Scientist: The starting design is a nanobody against an archaeal core-binding (CB) domain-containing protein, with both chains numbered sequentially.

Target: MAEEERKPFVEKCEAILDEFYDYLVDEKSLSERTANSHYQVIHIFNEFLARQTDVGDYSEVTKGIANTYFKQWYRRKVWGGPNIDRISITLKKFFLFLKEKKGIHNKKVLEE

Nanobody: EVQLVESGGGLVQAGGSLRLSCVASGIDVSTQYMAWYRQPPGNERDWVATIYGRSTNYADSVKGRFTVSRDNAKNTLYLQMNSLEPEDTATYYCWDIFDDIWGQGTLVTVSS

Folding the sequences together gives this model.
């Protein structure tokens, strides 16, 4: 998918990601260092969704996309990023945040 | 057309400093997952540093000595290299990781 065709989704994701960071620090009382680590994983996840999938909303993310395809792509393409073991923890936190604060439901990604 | 052009390499004594530049065209370095990597003579390429959004990460071998940064107005990525060691001798490349676009490289030689 060309980047310009996905631009509205990417911009929406950036705003949600900033809200996620604030949620982690302000409501969950995580340190800025820990919250930034989660932020970084989701920032990379959003890039994966935009470049490697046809997803136009987080409710469309399948378990296969979030766990299998993202981890395979991450292992191949992401240098110098967070440890791959953190991906599942961060995705769970993020999709719970989406449900609680944004009204975006994706029960299948949460069923780990 | 996307291009990445590295410069600033040269000969420097151990303990010295150099600043490498990577001028980008066709992409916006402020939004891309950008990295520095290096290829020592006769060896494979090694990741050095990554910058993406507000996050930076470094290989253990350069942590504390090298700093990656960018100037968004000039669309330029920098690598400040301090306390250089002979083992830092390599051709240094900048890389737009997710677009898989590489520069031509700039040679850094650190004499003992």
């Amino acid at each position: 998918m060309a980047e310009e065709e996905r631009k509205p989704f990417v911009e929406k994701c950036e705003a949600i990601l900033d809200e996620f960071y604030d949620y982690l620090v302000d409501e969950k009382s995580l340190s800025e260092r820990t919250a930034n680590s989660h932020y970084q994983v989701i920032h990379i996840f959003n890039e994966f969704l935009a470049r490697q999938t046809d997803v136009g909303d987080y409710s469309e993310v399948t378990k296969g996309i979030a766990n299998t395809y993202f981890k395979q792509w991450y292992r191949r393409k992401v240098w110098g990023g967070p440890n791959i073991d953190r991906i599942s923890i961060t995705l769970k936190k993020f999709f719970l945040f989406l449900k609680e604060k944004k009204g975006i439901h994706n029960k299948k990604v949460l069923e780990e | 057309e996307v291009q990445l052009v590295e410069s600033g390499g040269g000969l420097v004594q151990a303990g010295g400093s150099l600043r490498l530049s990577c001028v980008a065209s066709g992409i916006d370095v402020s939004t891309q997952y950008m990295a520095w990597y290096r290829q020592p003579p006769g060896n494979e390429r090694d990741w050095v540093a990554t910058i993406y959004g507000r996050s930076t990460n470094y290989a253990d071998s350069v942590k504390g000595r090298f700093t990656v940064s960018r100037d968004n107005a000039k669309n330029t990525l920098y690598l400040q290299m301090n306390s250089l060691e002979p083992e830092d001798t390599a051709t240094y490349y900048c890389w737009d990781i997710f677009d898989d676009i590489w520069g031509q490289g700039t040679l850094v030689t650190v004499s003992s």

How does it sit?

Colleague: Every structure and outcome here is computed, and none is measured. The binder's CDR2 lies along the target helix carrying Tyr39, Gln40, His43, Ile44 and Glu47. Tyr33 in CDR1 reaches the target loop from Val78 to Gly81, while CDR3 rests against target Arg51, Trp73, Val78 and Trp79.

Scientist: What does a round of Y33D, G53Q and R54N do?

Colleague: Predicted affinity falls sharply, with no reliable pose. Binder Tyr33 packs on target Ile44 and Val78 and hydrogen-bonds to the loop backbone, while binder Arg54 leans on target Tyr21 and Tyr39. Shortening both may sacrifice that packing, though G53Q could also contribute.

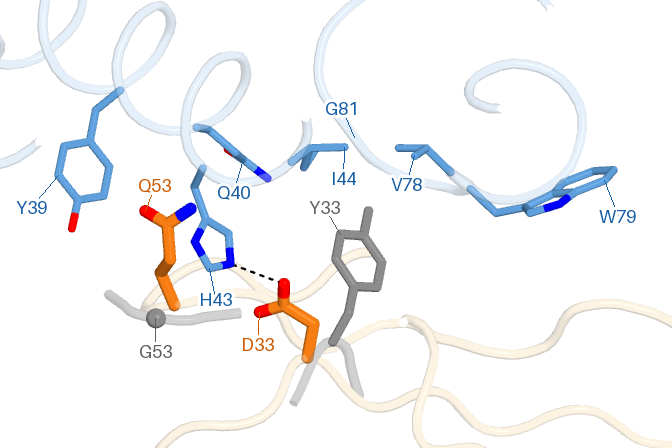
Y33D and G53Q near target His43, Ile44 and Trp79, with old side chains gray, new ones orange and target residues blue. Only one of the repeated predictions is pictured each time, with dashes for its possible hydrogen bonds; the description keeps to bonds found in a majority of the models.

Scientist: And Y33Q, Y52T and S55N?

Colleague: A large fall in predicted affinity, and the placement becomes uncertain. Binder Tyr52 packs on target His43 and Ile44 and hydrogen-bonds to Glu47 and the His43 backbone. Losing its ring along with Tyr33's probably leaves the helix poorly covered.

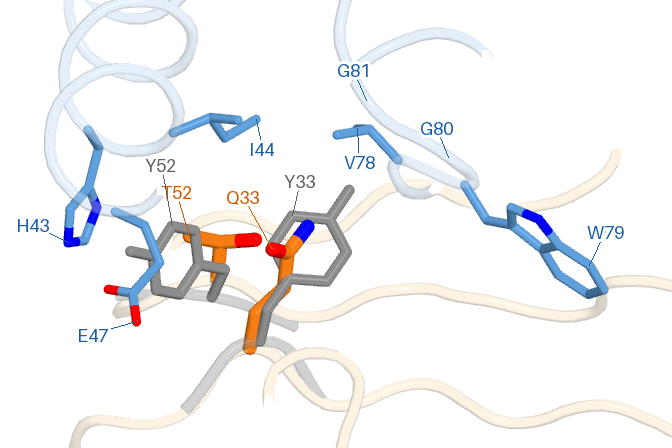
Y33Q and Y52T overlaid on the earlier pose, beside target His43, Ile44 and Val78.

Scientist: What about Y33W with F98W?

Colleague: Predicted affinity falls, though less drastically, and no pose is convincing. Binder Phe98 fits among target Glu47, Arg51, Trp73 and Val78. Tryptophan keeps both positions aromatic, but may be too bulky at either.

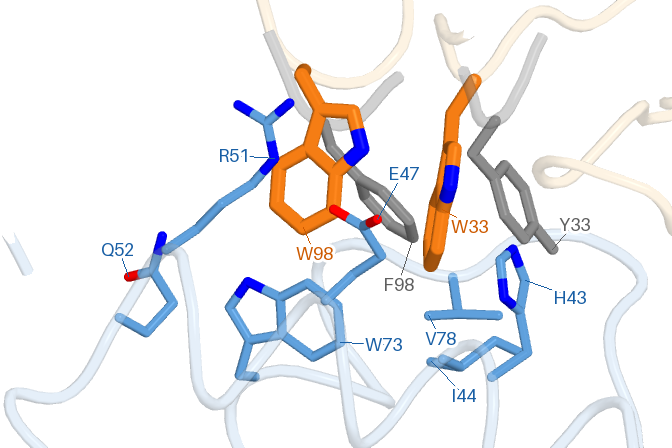
F98W and Y33W near target Ile44, Arg51 and Trp73.

Scientist: G53D, I97Y and F98Y?

Colleague: Predicted affinity falls steeply, without a settled pose. Binder Gly53 only grazes target His43, and binder Ile97 only brushes target Lys77 and Trp79. Larger residues might crowd either spot, or the hydroxyl added at 98 might lack a partner.

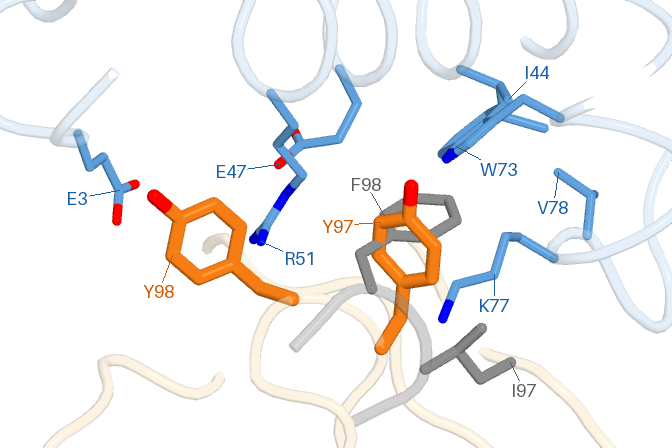
F98Y and I97Y overlaid on the earlier pose, near target Arg51, Trp73 and Lys77.

Scientist: How do Y33F, Y52N and I97N fare?

Colleague: They bring a large fall in predicted affinity and no dependable pose. Phenylalanine at binder position 33 keeps the ring but cannot hydrogen-bond to the backbone of target Trp79 and Gly81. The asparagines remove hydrophobic surface too, so the cause is unresolved.

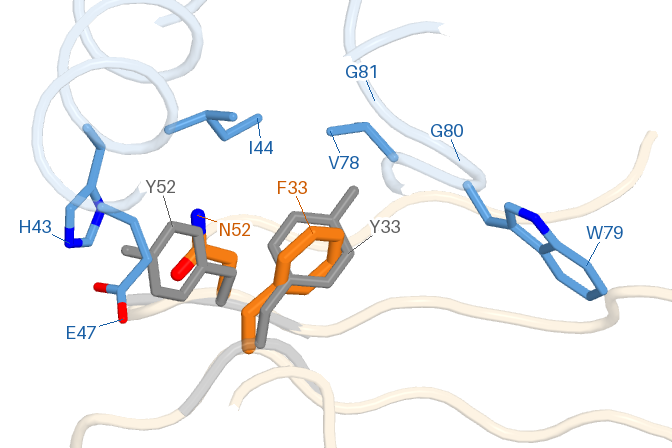
Y33F and Y52N overlaid on the earlier pose, by target His43, Trp79 and Gly81.

Scientist: D28P with Y52F?

Colleague: Predicted affinity falls a long way, and the binder has no clear placement. Its Asp28 makes no lasting target contact, though proline could reshape CDR1. Y52F removes the hydroxyl available to target Glu47, perhaps with nothing here to compensate.

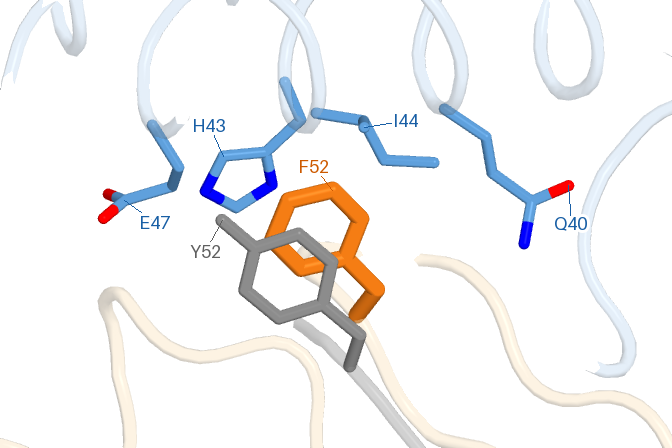
Y52F beside target Gln40, His43, Ile44 and Glu47.

Scientist: T50F with S55R?

Colleague: The pair makes predicted affinity fall sharply, leaving no trustworthy pose. Binder Thr50 skims target Trp79 and Gly80, and binder Ser55 rests on target Gln40. Both replacements are much larger, and this version of CDR2 may not accommodate them.

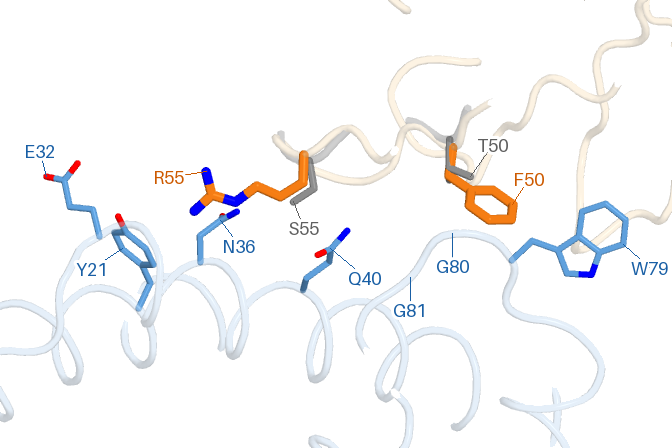
S55R and T50F overlaid on the earlier pose, near target Asn36, Gln40 and Trp79.

Scientist: What happens with Y33K, Y52W and S55A?

Colleague: Predicted affinity falls heavily, with the pose unresolved. Lysine puts a flexible, charged chain where binder Tyr33 covers hydrophobic target Ile44 and Val78, and tryptophan needs more room by target His43. Either could be costly, as could trimming binder Ser55.

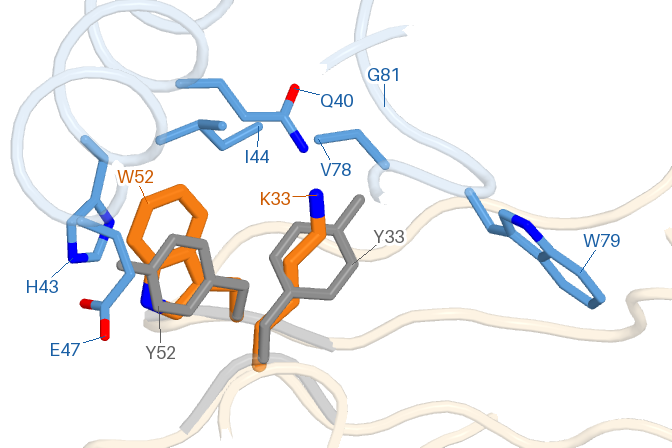
Y33K and Y52W overlaid on the earlier pose, against target His43, Ile44 and Val78.

Scientist: Q32E and I97T?

Colleague: There is a large fall in predicted affinity, and no firm pose. Binder Gln32 sits just within reach of target Arg51, where an acid might seem welcome, and binder Ile97 is also marginal. These contacts don't explain the loss.

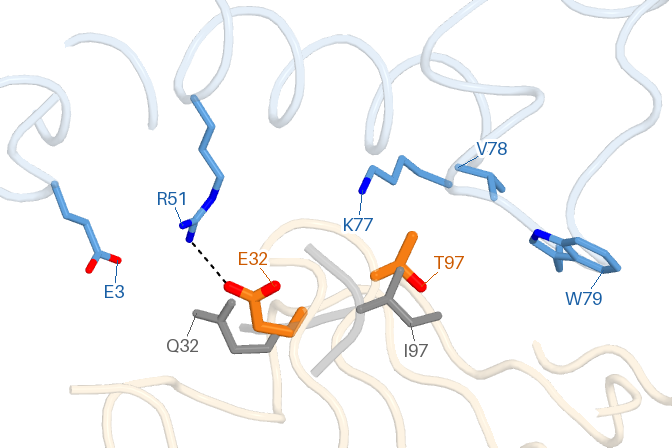
I97T and Q32E near target Arg51, Lys77 and Trp79.

Scientist: Y52R, N57Y and D99A?

Colleague: Predicted affinity falls far, and the docking is uncertain. Besides the ring at 52, the binder gives up Asn57, which hydrogen-bonds to the backbone of target Gly80, and Asp99, which forms a salt bridge with target Arg51. Their separate costs are unknown.

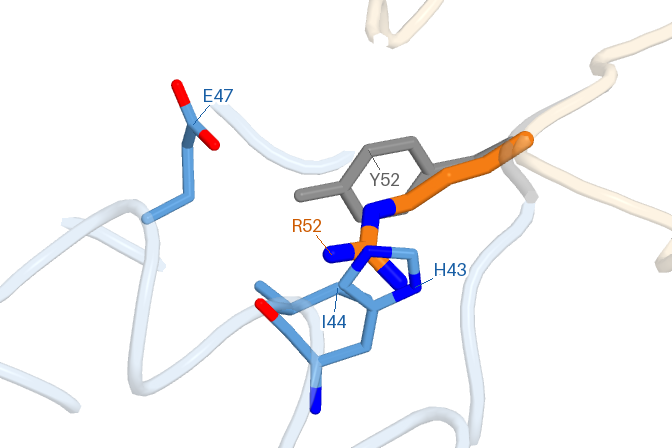
Y52R overlaid on the earlier pose, beside target His43, Ile44 and Glu47.

Scientist: What if Q32E accompanies T50F?

Colleague: Predicted affinity again falls sharply, with no credible pose. Both original binder residues touch the target only lightly, so lost contacts say little. Each substitution has appeared in another losing pair, but neither has been isolated.

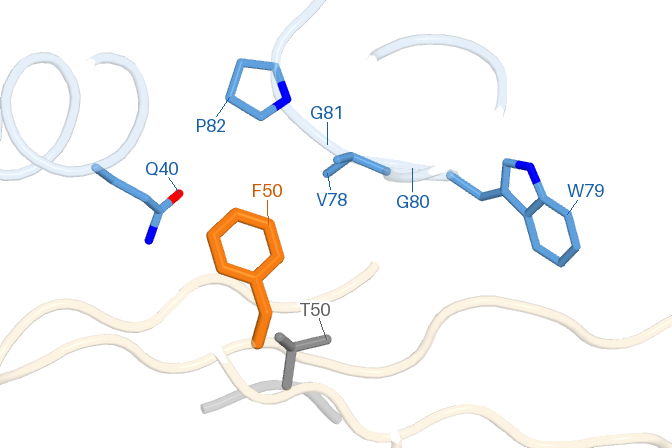
T50F near target Gln40, Trp79 and Gly80.

Scientist: I97L, D99S and D100G?

Colleague: That trio produces a steep fall in predicted affinity and an ill-defined pose. Serine cannot replace binder Asp99's charge pairing with target Arg51. Binder Asp100 has no persistent target contact, but glycine there might loosen CDR3.

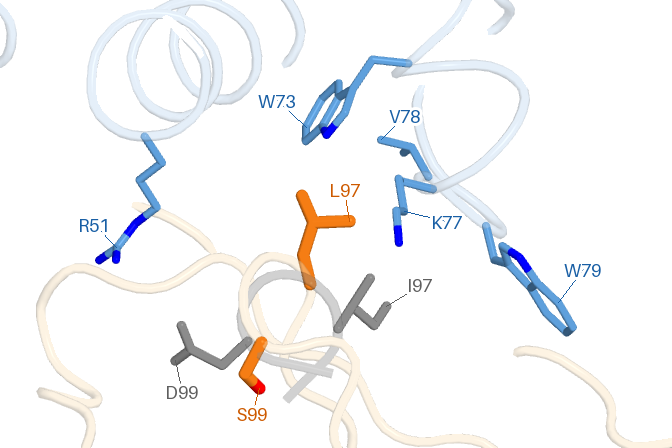
I97L and D99S near target Arg51, Lys77 and Trp79.

Scientist: And Y52I, I97L and D100F?

Colleague: Predicted affinity falls markedly, and no pose stands out. Isoleucine is hydrophobic, but its branched shape may be a poor substitute for binder Tyr52's flat ring against target His43. The CDR3 changes could contribute too.

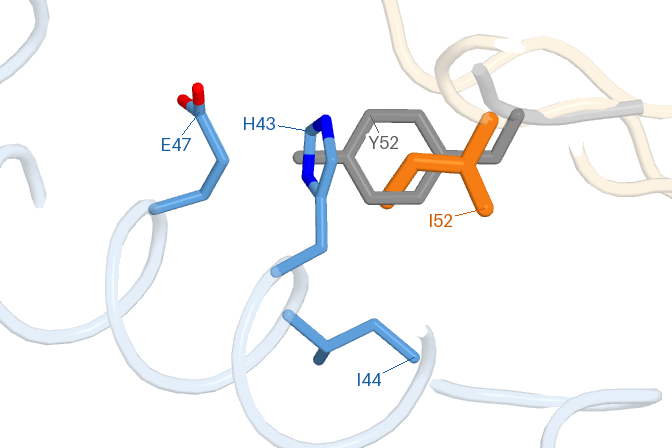
Y52I next to target His43, Ile44 and Glu47.

Scientist: G53L, N57D and D99Y?

Colleague: The fall in predicted affinity is large, with no secure placement. Aspartate at binder position 57 lacks asparagine's hydrogen-bond donor, which may matter beside target Gly80. Leucine also adds bulk near target His43, and tyrosine cannot form the salt bridge to target Arg51.

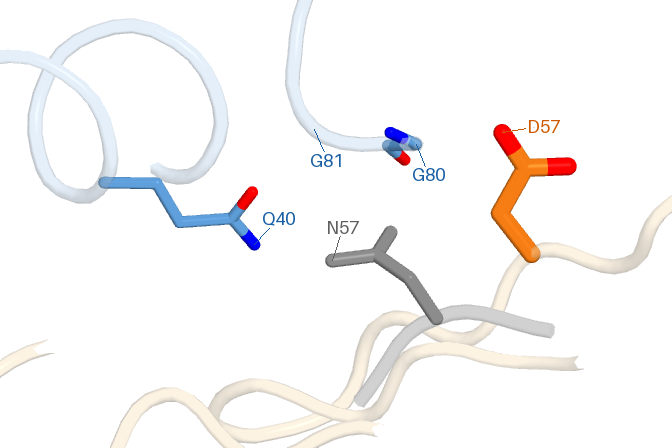
N57D near target Gln40, Gly80 and Gly81.

Scientist: D28P with S55R?

Colleague: Predicted affinity falls greatly, again without a reliable pose, so the starting sequence remains the best design so far. Arginine reaches well beyond binder Ser55's spot on target Gln40, but the contacts don't reveal why this pair loses.

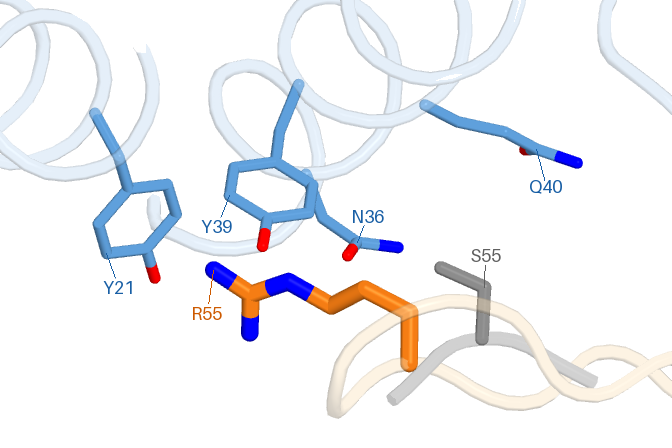
S55R near target Tyr21, Asn36, Tyr39 and Gln40.

Scientist: What about D28P, Y52F and S55R together?

Colleague: Predicted affinity rises sharply, and all three carry forward into the best design so far. Binder Phe52 gives up tyrosine's hydrogen bonds and its packing on target Ile44, lying instead against Asn36, Tyr39, Gln40 and His43. Binder Arg55 leaves target Gln40 to pack on Tyr21 and Tyr39 and hydrogen-bond to Tyr21. Binder Pro28 still has no lasting target contact.

Elsewhere, binder Tyr33 gains a hydrogen bond to target Gln40, and the backbones of binder Gly53 and Arg54 bond to target His43 and Tyr39, respectively. Binder Tyr33 lets go of target Gly81, Trp47 of target Gly80, and Arg54 of target Tyr21.

Scientist: Why would that differ from the pairs?

Colleague: With Pro28 present, either CDR2 substitution loses without the other, so they appear to cooperate. Perhaps removing the hydroxyl lets CDR2 shift along the helix, while arginine secures the new position. Whether the proline is needed is untested.

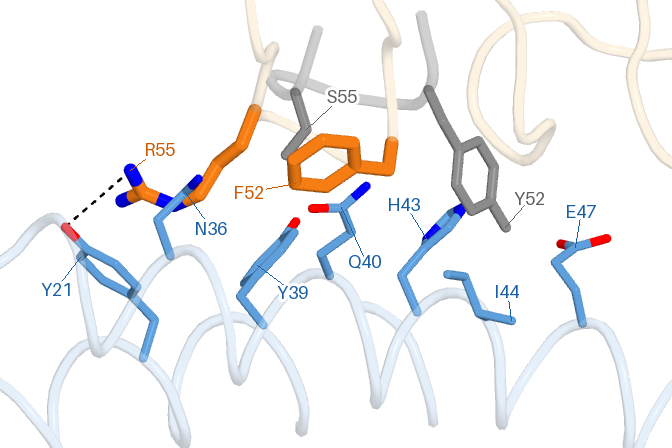
Y52F and S55R among target Tyr21, Asn36, Tyr39, Gln40 and His43.

Scientist: On that design, what do T31I, Y33P and F98Y do?

Colleague: Predicted affinity falls steeply and the pose becomes doubtful, so none is kept. Proline removes binder Tyr33's hydrogen bond to target Gln40 and its ring against His43, Ile44 and Val78. Binder Phe98, now also touching target Ile44 and Lys77, may not tolerate a hydroxyl. Binder Thr31 makes only glancing contact beforehand.

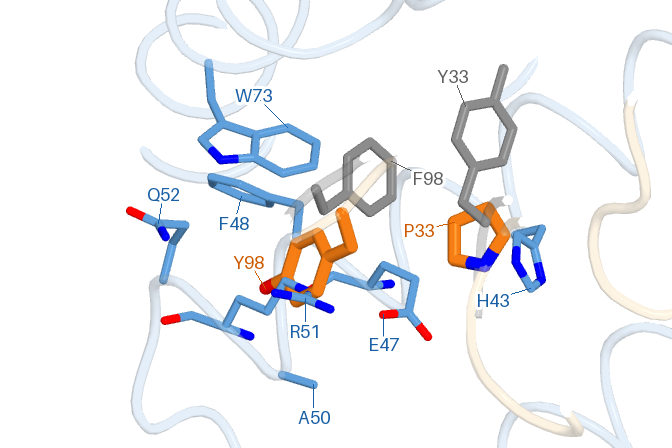
F98Y and Y33P overlaid on the earlier pose, near target His43, Glu47 and Arg51.

Scientist: And T50F with I97V?

Colleague: A large rise in predicted affinity over the best design so far, and both are kept. Binder Thr50 only grazes target Gln40, whereas Phe50 packs on target Trp79 and Gly80. Binder Val97, like isoleucine, just brushes target Lys77 and Trp79. The backbones of binder Tyr33 and Thr56 gain hydrogen bonds to target Glu47 and Asn36, respectively, while binder Asn57 loses its bond to Asn36.

The added ring is a plausible contributor, though it isn't separated from I97V. T50F loses in both pairings on the starting design, so its value may depend on the shifted CDR2 or its accompanying substitution.

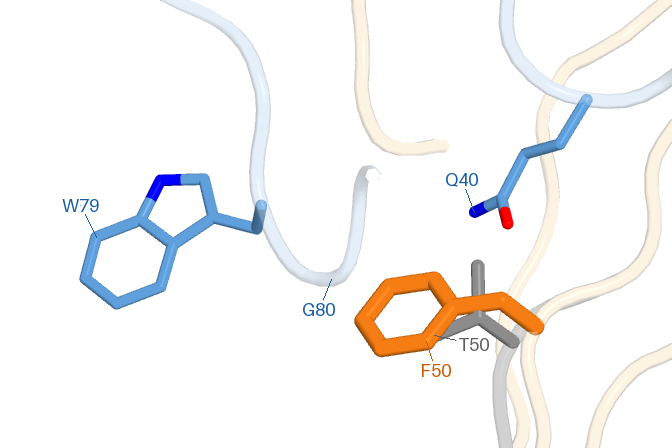
T50F beside target Gln40, Trp79 and Gly80.

Scientist: Which design comes out best overall?

Colleague: The one carrying D28P, T50F, Y52F, S55R and I97V. Its predicted affinity is far above the start's, and its modelled interface is confident.

Final design: EVQLVESGGGLVQAGGSLRLSCVASGIPVSTQYMAWYRQPPGNERDWVAFIFGRRTNYADSVKGRFTVSRDNAKNTLYLQMNSLEPEDTATYYCWDVFDDIWGQGTLVTVSS

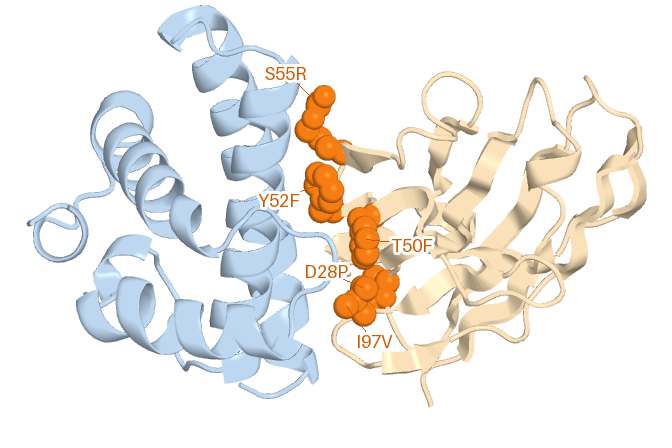
The final complex, target pale blue and binder pale orange, with side chains that differ from the start as orange spheres.

Scientist: So what does this target want from a binder?

Colleague: The predictions favor aromatic rings over its helix and neighbouring loop. Binder Tyr33 covers target His43, Ile44 and Trp79 and hydrogen-bonds to Gln40. Binder Phe52 lies along the helix, paired with a long Arg55 that hydrogen-bonds to target Tyr21 and Asn36. Binder Phe50 and Trp95 meet target Trp79, and binder Phe98 fills the patch around target Ile44, Trp73 and Val78.

Complementary charges surround these rings: binder Arg54 with target Asp18, framework Arg70 with target Glu14, and binder Asp99 with target Arg51. Binder Gly53 lets the backbone approach target His43, and binder Asn57 hydrogen-bonds to target Gln40.

The predictions discourage replacing binder Tyr33, Gly53, Phe98 or Asp99, or putting a non-aromatic residue at 52, although those changes all come in combinations. They also favor introducing Phe52 and Arg55 together, since every variant carrying only one has lower predicted affinity.